The binder covers a patch of short strands and loops on the bacterial ferredoxin subunit of nitrite reductase and ring-hydroxylating dioxygenase, a surface that mixes acidic and nonpolar side chains.

Target sequence: MPEIRVSSISEIADGASLRVDVDGMRVVVVHIGDNWYALGDRCSHAEASLSEGQIDSEACAIECPKHGAMFSLVSGEPASLPATRPVPTYGVRVDGDDVLVVVP

Starting binder, a 122-residue nanobody: QVQLQESGGGLVQPGGSLRLSCAASGFTSGLVVMSWVRQAPGEGREWVSDIRSRSGSKYYADSVKGRFTIARDNVKNTLYLLMDSLKSDDTAVYYCARFELVVGIAGADIYWGQGTQVTVSS

A model of the two together, with the target as the first chain:
């Protein structure tokens, strides 16, 4: 499974996210404490970038900025309306200072 | 046990106003999202509005934006939907819903009220 370097650790602060282009896909990478998550950047309900939404670190979720749909960072499943379909998830690995996204 | 009871529906003429209430009981801490959802006869459910418990952020469907206002009274544990400039297309049963997020797990637990009928007719 190929891995693509998308950023350094310092480029994504704790509690922050970054939209990256990985193998032609738009992906949002999220940094919470010692954990890293990657999701498809497009909200499944509406044309919006999840990287522009707020992160709820306690719920481990990201909020779409357009209509407020919440998505689990672990599973990509919607946790609130209006979204009813999941977004894809991707593996993330940190190697030294490099953040790597696992592509299919 | 979480129980949600809507009230305030009724018959109103186009251009009129209504205030819906949702009394909540039996819930514990951890409430994240309260919503209004409506269902017109023969149609699927349509999301109307949300309010976030932590931030208080409010969101509206495009079809109601500017006409409807969601509000919460934490002392009374009551959710409101203030509906102005009502149109015949707003005719539906309106449901209150509560989403309890499950940390680190897929999805949320969803609790629904019984619904209150809103009818807008000329």
């Amino acid at each position: 499974m190929p891995e693509i370097r998308v950023s350094s650790i310092s480029e994504i602060a704790d509690g922050a996210s970054l939209r990256v282009d990985v193998d032609g896909m738009r992906v949002v990478v999220v940094h919470i404490g010692d954990n890293w998550y990657a999701l498809g950047d497009r909200c499944s309900h509406a044309e919006a970038s999840l990287s522009e939404g707020q992160i709820d670190s306690e719920a481990c979720a990201i909020e779409c900025p357009k209509h407020g749909a919440m998505f689990s960072l672990v599973s990509g499943e919607p946790a609130s309306l209006p979204a009813t379909r999941p977004v894809p998830t991707y593996g993330v690995r940190v190697d030294g200072d490099d953040v790597l996204v696992v592509v299919p | 046990q979480v129980q949600l009871q809507e009230s305030g529906g009724g018959l109103v003429q186009p251009g009129g106003s209504l205030r819906l209430s949702c009394a909540a009981s039996g819930f514990t801490s951890g409430l994240v999202v309260m919503s209004w959802v409506r269902q017109a006869p023969g149609e699927g459910r349509e999301w109307v509005s949300d309010i976030r418990s932590r931030s208080g952020s409010k969101y509206y469907a495009d079809s109601v934006k500017g006409r409807f206002t969601i509000a919460r009274d934490n002392v009374k544990n009551t959710l409101y939907l203030l509906m102005d400039s009502l149109k015949s297309d707003d005719t539906a049963v309106y449901y209150c819903a509560r989403f309890e997020l499950v940390v680190g797990i897929a999805g949320a637990d969803i609790y629904w009220g019984q619904g209150t009928q809103v009818t807008v007719s000329s």

Numbering is sequential along each chain, with no antibody scheme, and every change is in the binder. Structures and outcomes alike are computed rather than measured, each verdict reflecting how a model judges the interface. The starting nanobody is the first working design, and it has no reliable placement on the target.

## Design 1: Y59→F

Y59→F, in CDR2, is classed as affinity-neutral in the prediction. It removes a hydroxyl and keeps the ring. Neither version docks convincingly, and the working design stays.

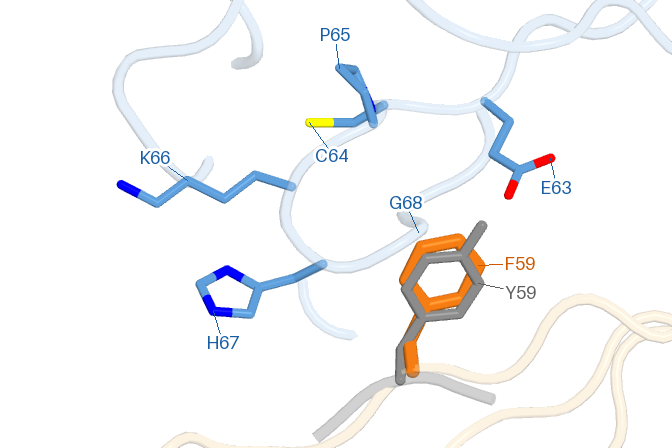
Y59→F near target E63 and C64 to G68, with the old side chain gray, the new one orange and target residues blue. Here and below, any dashes link polar atoms that lie close in one sampled model; some don't hold up in repeat predictions, and the text doesn't count them.

## Design 2: V33→L/R52→G/L101→V

The V33→L/R52→G/L101→V variant is predicted to perform worse than the working design. It resizes nonpolar side chains in CDR1 and CDR3 and removes a CDR2 charge. With no dependable pose, contacts cannot explain the decline.

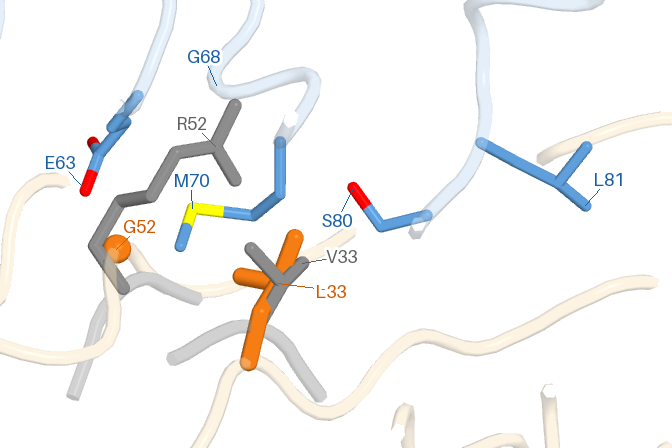
R52→G and V33→L near target E63, M70 and S80, with the old binder laid onto the new pose.

## Design 3: D50→L/Y59→S

According to the model, D50→L/Y59→S likely diminishes binding. CDR2 loses an acid and an aromatic ring, but placement remains uncertain and neither change can be singled out.

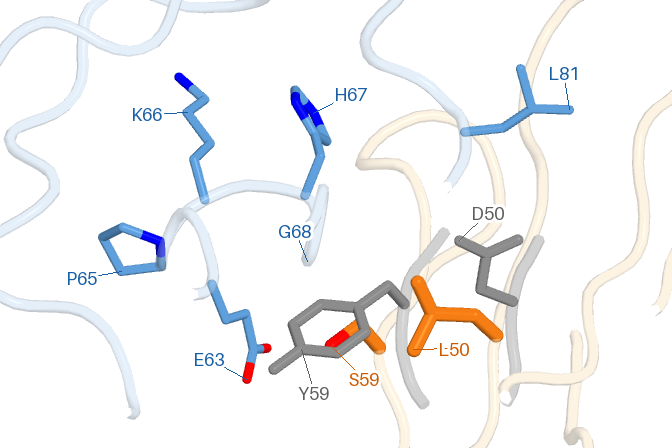
Y59→S and D50→L near target E63, H67 and L81.

## Design 4: Y59→T/V103→W/G104→F

With Y59→T/V103→W/G104→F, predicted binding worsens. CDR2 gives up a ring while CDR3 gains two, one replacing a flexible glycine. No trustworthy pose shows which matters.

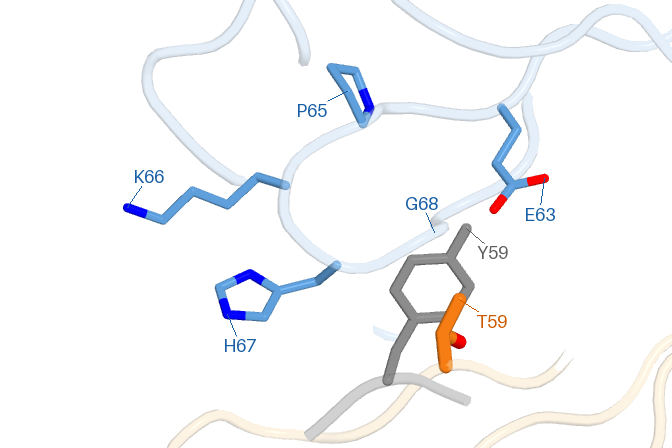
Y59→T near target E63 and P65 to G68.

## Design 5: R52→S

R52→S is computed to be affinity-neutral. The binder now has a readable pose, in which this small CDR2 serine just grazes target E63. The change is not kept.

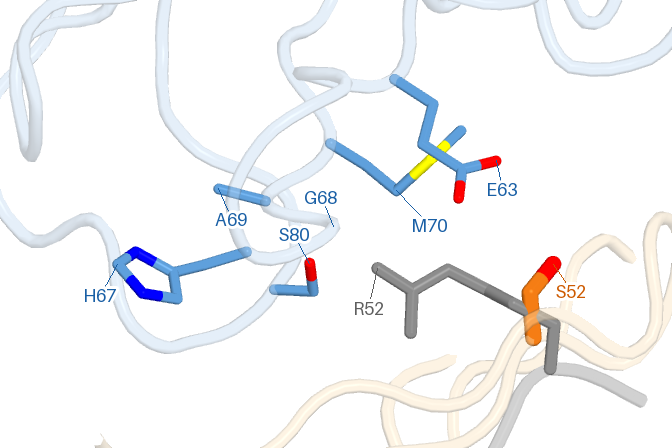
R52→S near target E63, G68 and M70.

## Design 6: R54→K/L101→I

The R54→K/L101→I variant is modelled on par with the working design. In CDR2, K54 forms a salt bridge with target E58, while I101 in CDR3 rests against target M70 and A79. Both pairings make chemical sense, yet they bring no clear gain and are set aside.

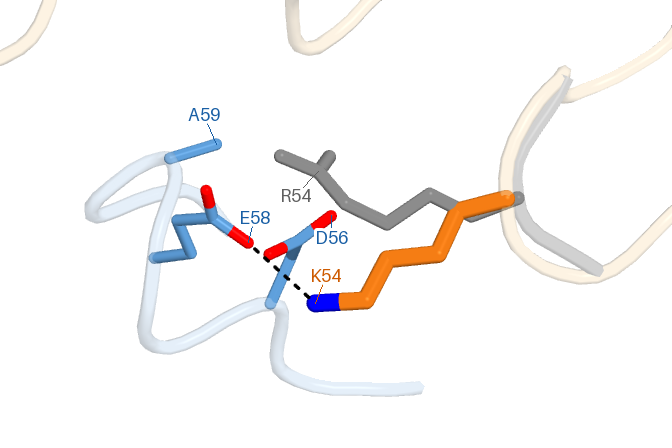
R54→K near target D56, E58 and A59.

## Design 7: V33→A/Y59→D

The model suggests that V33→A/Y59→D weakens binding. Both side chains shrink, and an added carboxylate may suit an acidic patch poorly, though there is no settled pose to confirm this.

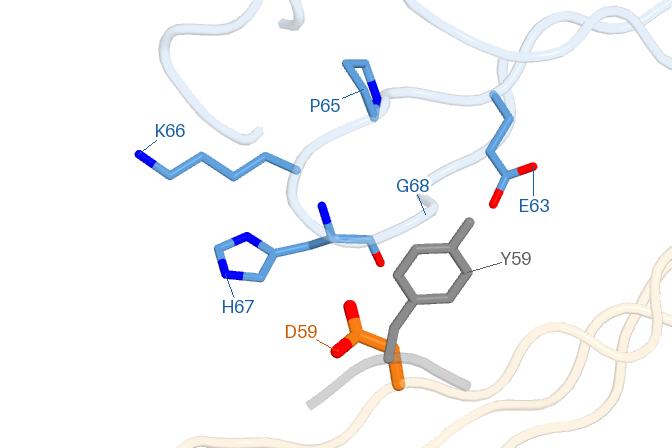
Y59→D near target E63 and P65 to G68.

## Design 8: V33→E/Y59→T/F99→I

The computed verdict on V33→E/Y59→T/F99→I is worsened binding. CDR1 gains an acid, and CDR2 and CDR3 each lose a ring. Placement is again unresolved. Every design so far without an aromatic residue at binder position 59 has declined, although each carries other changes too.

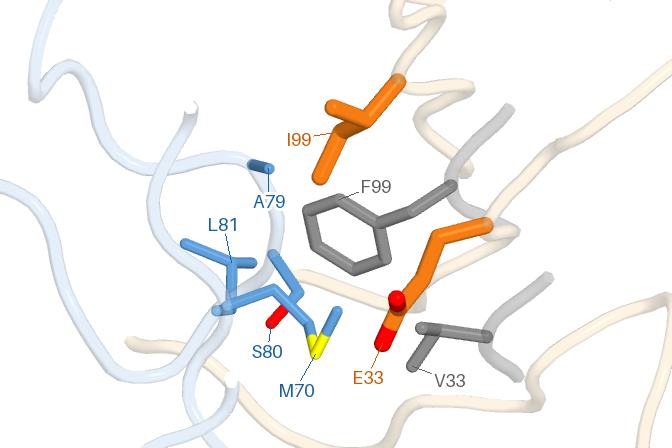
F99→I and V33→E near target M70, A79, S80 and L81.

## Design 9: V32→F

V32→F, in CDR1, is predicted to be affinity-enhancing and enters the working design. The binder now takes a defined pose, yet F32 makes no consistent contact with the target. The effect may be indirect, perhaps through the larger side chain shaping the binder's own loops.

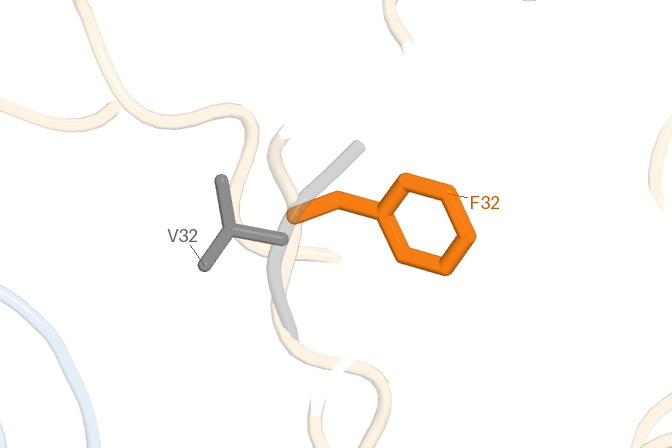
V32→F, with no target residue close enough to be drawn.

## Design 10: G30→S/D50→S/V103→K

The G30→S/D50→S/V103→K variant is predicted to perform far better than the working design, and replaces it. In CDR3, V103 lay against target E58; K103 keeps that packing and adds a salt bridge, as lysine's long chain and charged tip allow. Binder position 30, in CDR1, still has no lasting contact, and position 50 still only brushes target L81.

Elsewhere, binder R52 leaves target G68 and pairs with target D56, binder L101 reaches target A59, and binder G104 loses a backbone hydrogen bond to target E58. Better charge matching is a plausible reason for the gain, but no change is tested alone.

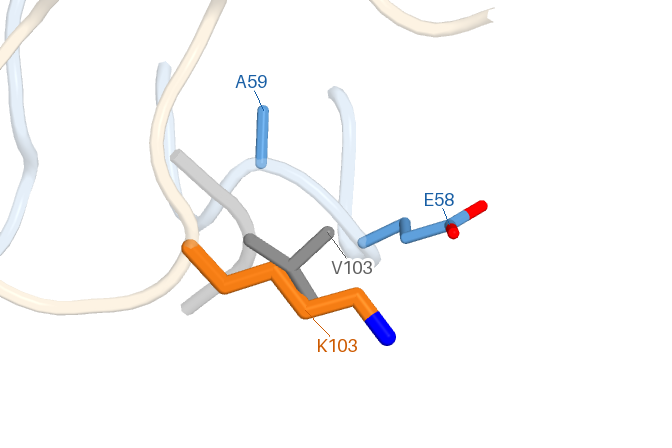
V103→K near target E58 and A59.

## Design 11: Y59→F/I105→T

From what the model says, Y59→F/I105→T likely enhances binding, and both changes are carried forward. F59 gives up tyrosine's hydrogen bond to target E63 but still lies against target E63, K66, H67 and G68, now adding P65. In CDR3, I105 made a backbone hydrogen bond to target S75; T105 instead bonds through its backbone to target S72 and the backbone of target A59.

Binder G104 regains its bond to target E58, and binder L101 adds target M70 and A79, while binder R52 loses target D56. Since Y59→F alone was neutral, a better-seated CDR3 is a tempting explanation, but that earlier test used a binder with no settled pose.

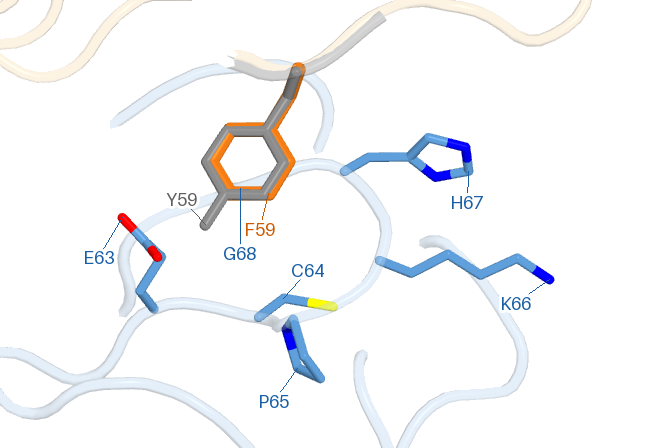
Y59→F near target E63 and C64 to G68.

## Design 12: L31→I/V33→S/K103→P

L31→I/V33→S/K103→P is computed to be strongly affinity-reducing. In CDR1, I31 keeps target A59 but loses target E58, and S33 only skims target S80, where valine packed. P103 hardly reaches target E58, and binder T105 loses its backbone bond to target A59. Proline removes a positive charge and may distort CDR3, though the loss could be shared among all three changes. New packing elsewhere does not compensate.

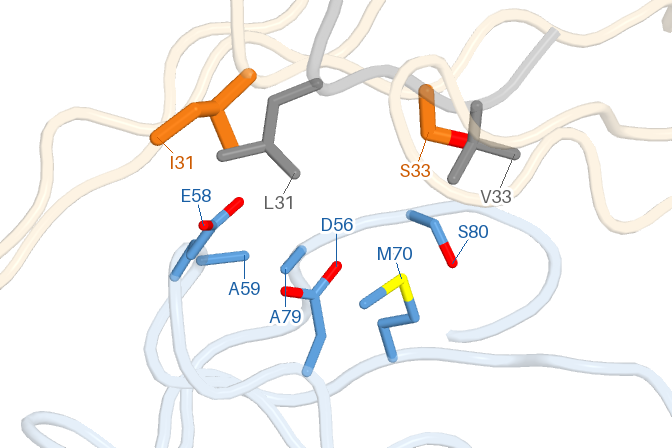
L31→I and V33→S near target E58, A59 and S80.

## Design 13: R52→F/F59→Q

The R52→F/F59→Q variant is expected to bind less well than the working design. F52 keeps contact with target M70 and meets target D56, but cannot make arginine's salt bridge to target E63. Q59 touches only target H67 and G68, a fraction of what the ring covered. Binder L101 also lets go of target A59 and M70, so thinner packing may contribute.

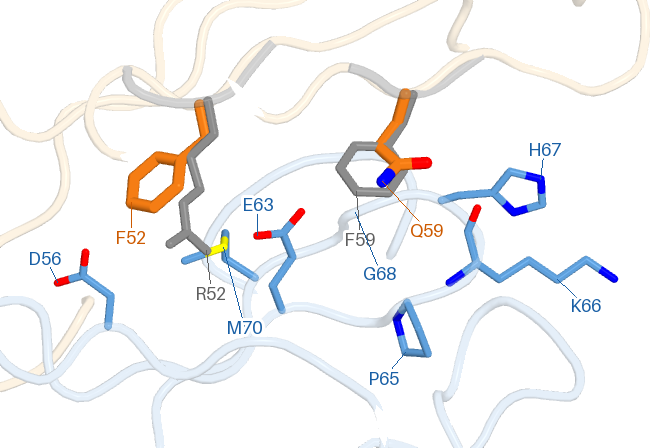
F59→Q and R52→F near target D56, E63, H67 and M70.

## Design 14: T105→Q

With T105→Q, modelled binding worsens. Threonine's backbone bonds to target A59 and S72 give way to glancing contact with target S72 and S75. The neighbouring binder residues G104 and A106 also lose their backbone bonds to target E58 and A59. This single change suggests that a side chain can matter by holding the surrounding backbone in position.

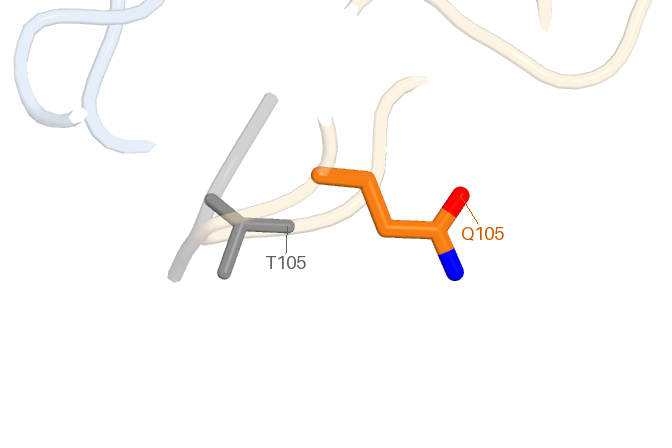
T105→Q, with the old binder laid onto the new pose and no target residue close enough to be drawn.

## Design 15: R52→W/R54→Y/A106→M

The model indicates that R52→W/R54→Y/A106→M greatly diminishes binding. The binder no longer docks reliably. Previously, its R52 paired with target E63, its R54 with target D56 and E58, and its small A106 fitted against target A61 and S72. Lost charge pairing and crowding by larger side chains are both plausible causes.

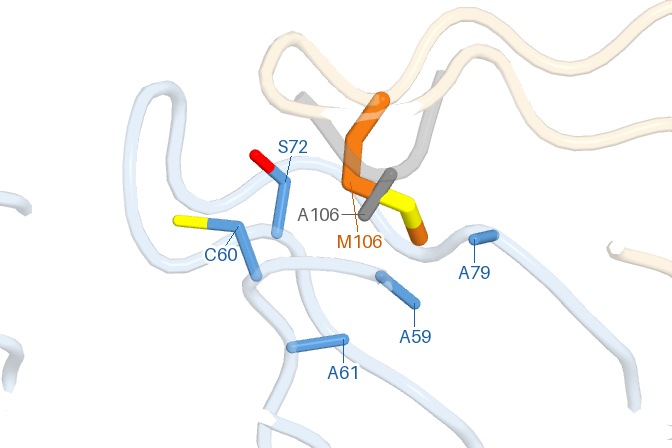
A106→M near target A59, A61 and S72.

## Design 16: V33→L/R52→G

V33→L/R52→G is classed as affinity-neutral in the prediction and is not adopted. G52 loses arginine's contacts with target E63 and M70. However, L33 reaches target M70 as well as S80, and binder S55 gains a hydrogen bond to target E63. These nearby residues may be covering for the missing arginine.

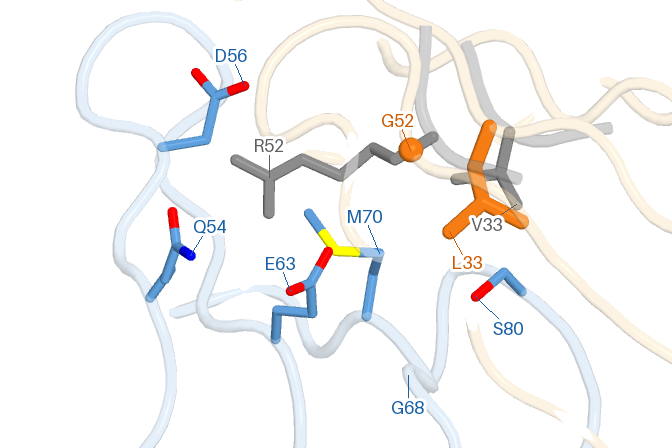
V33→L and R52→G near target E63, M70 and S80.

## What this target wants

The best overall is design 11, predicted to bind far better than the start, with a confidently modelled interface. It carries G30→S/V32→F/D50→S/Y59→F/V103→K/I105→T.

Final sequence: QVQLQESGGGLVQPGGSLRLSCAASGFTSSLFVMSWVRQAPGEGREWVSSIRSRSGSKFYADSVKGRFTIARDNVKNTLYLLMDSLKSDDTAVYYCARFELVKGTAGADIYWGQGTQVTVSS

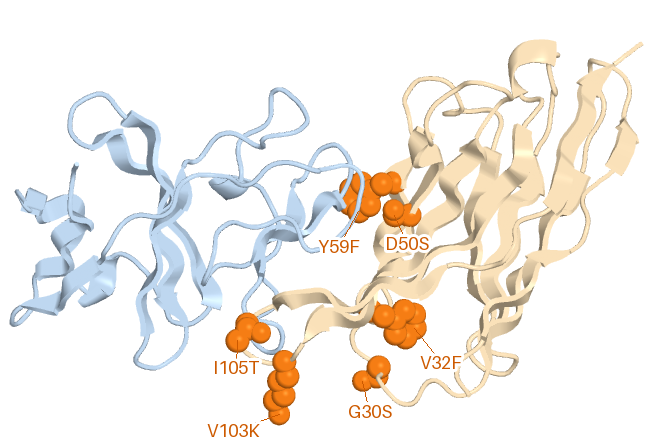
The whole final complex, with the target pale blue, the binder pale orange and side chains that differ from the start as orange spheres.

The predictions favor positive side chains facing the target's acids: binder R54 beside target D56 and E58, and binder K103 against target E58, although its salt bridge does not persist in the final model. Binder R52 pairs with target E63 but appears replaceable in some settings.

They also favor broad nonpolar coverage. An aromatic ring at binder position 59 spans target E63 and P65 to G68. The binder's framework W47 covers target H67, L81 and P82, with its D62 hydrogen bonding to that histidine. Binder V33, F99 and L101 together cover target M70 and A79 to L81, and binder L31 meets target E58 and A59.

Compact residues at binder positions 104 to 106 appear to let the CDR3 backbone bond to target E58 and A59, while phenylalanine at binder position 32 helps without steady contact. The predictions disfavor glutamine at binder position 105. With less certainty, because the changes came in groups, they also disfavor losing the binder's ring at 59, proline at 103, small or polar residues at 33, bulk at 106, and replacing both CDR2 arginines with aromatics.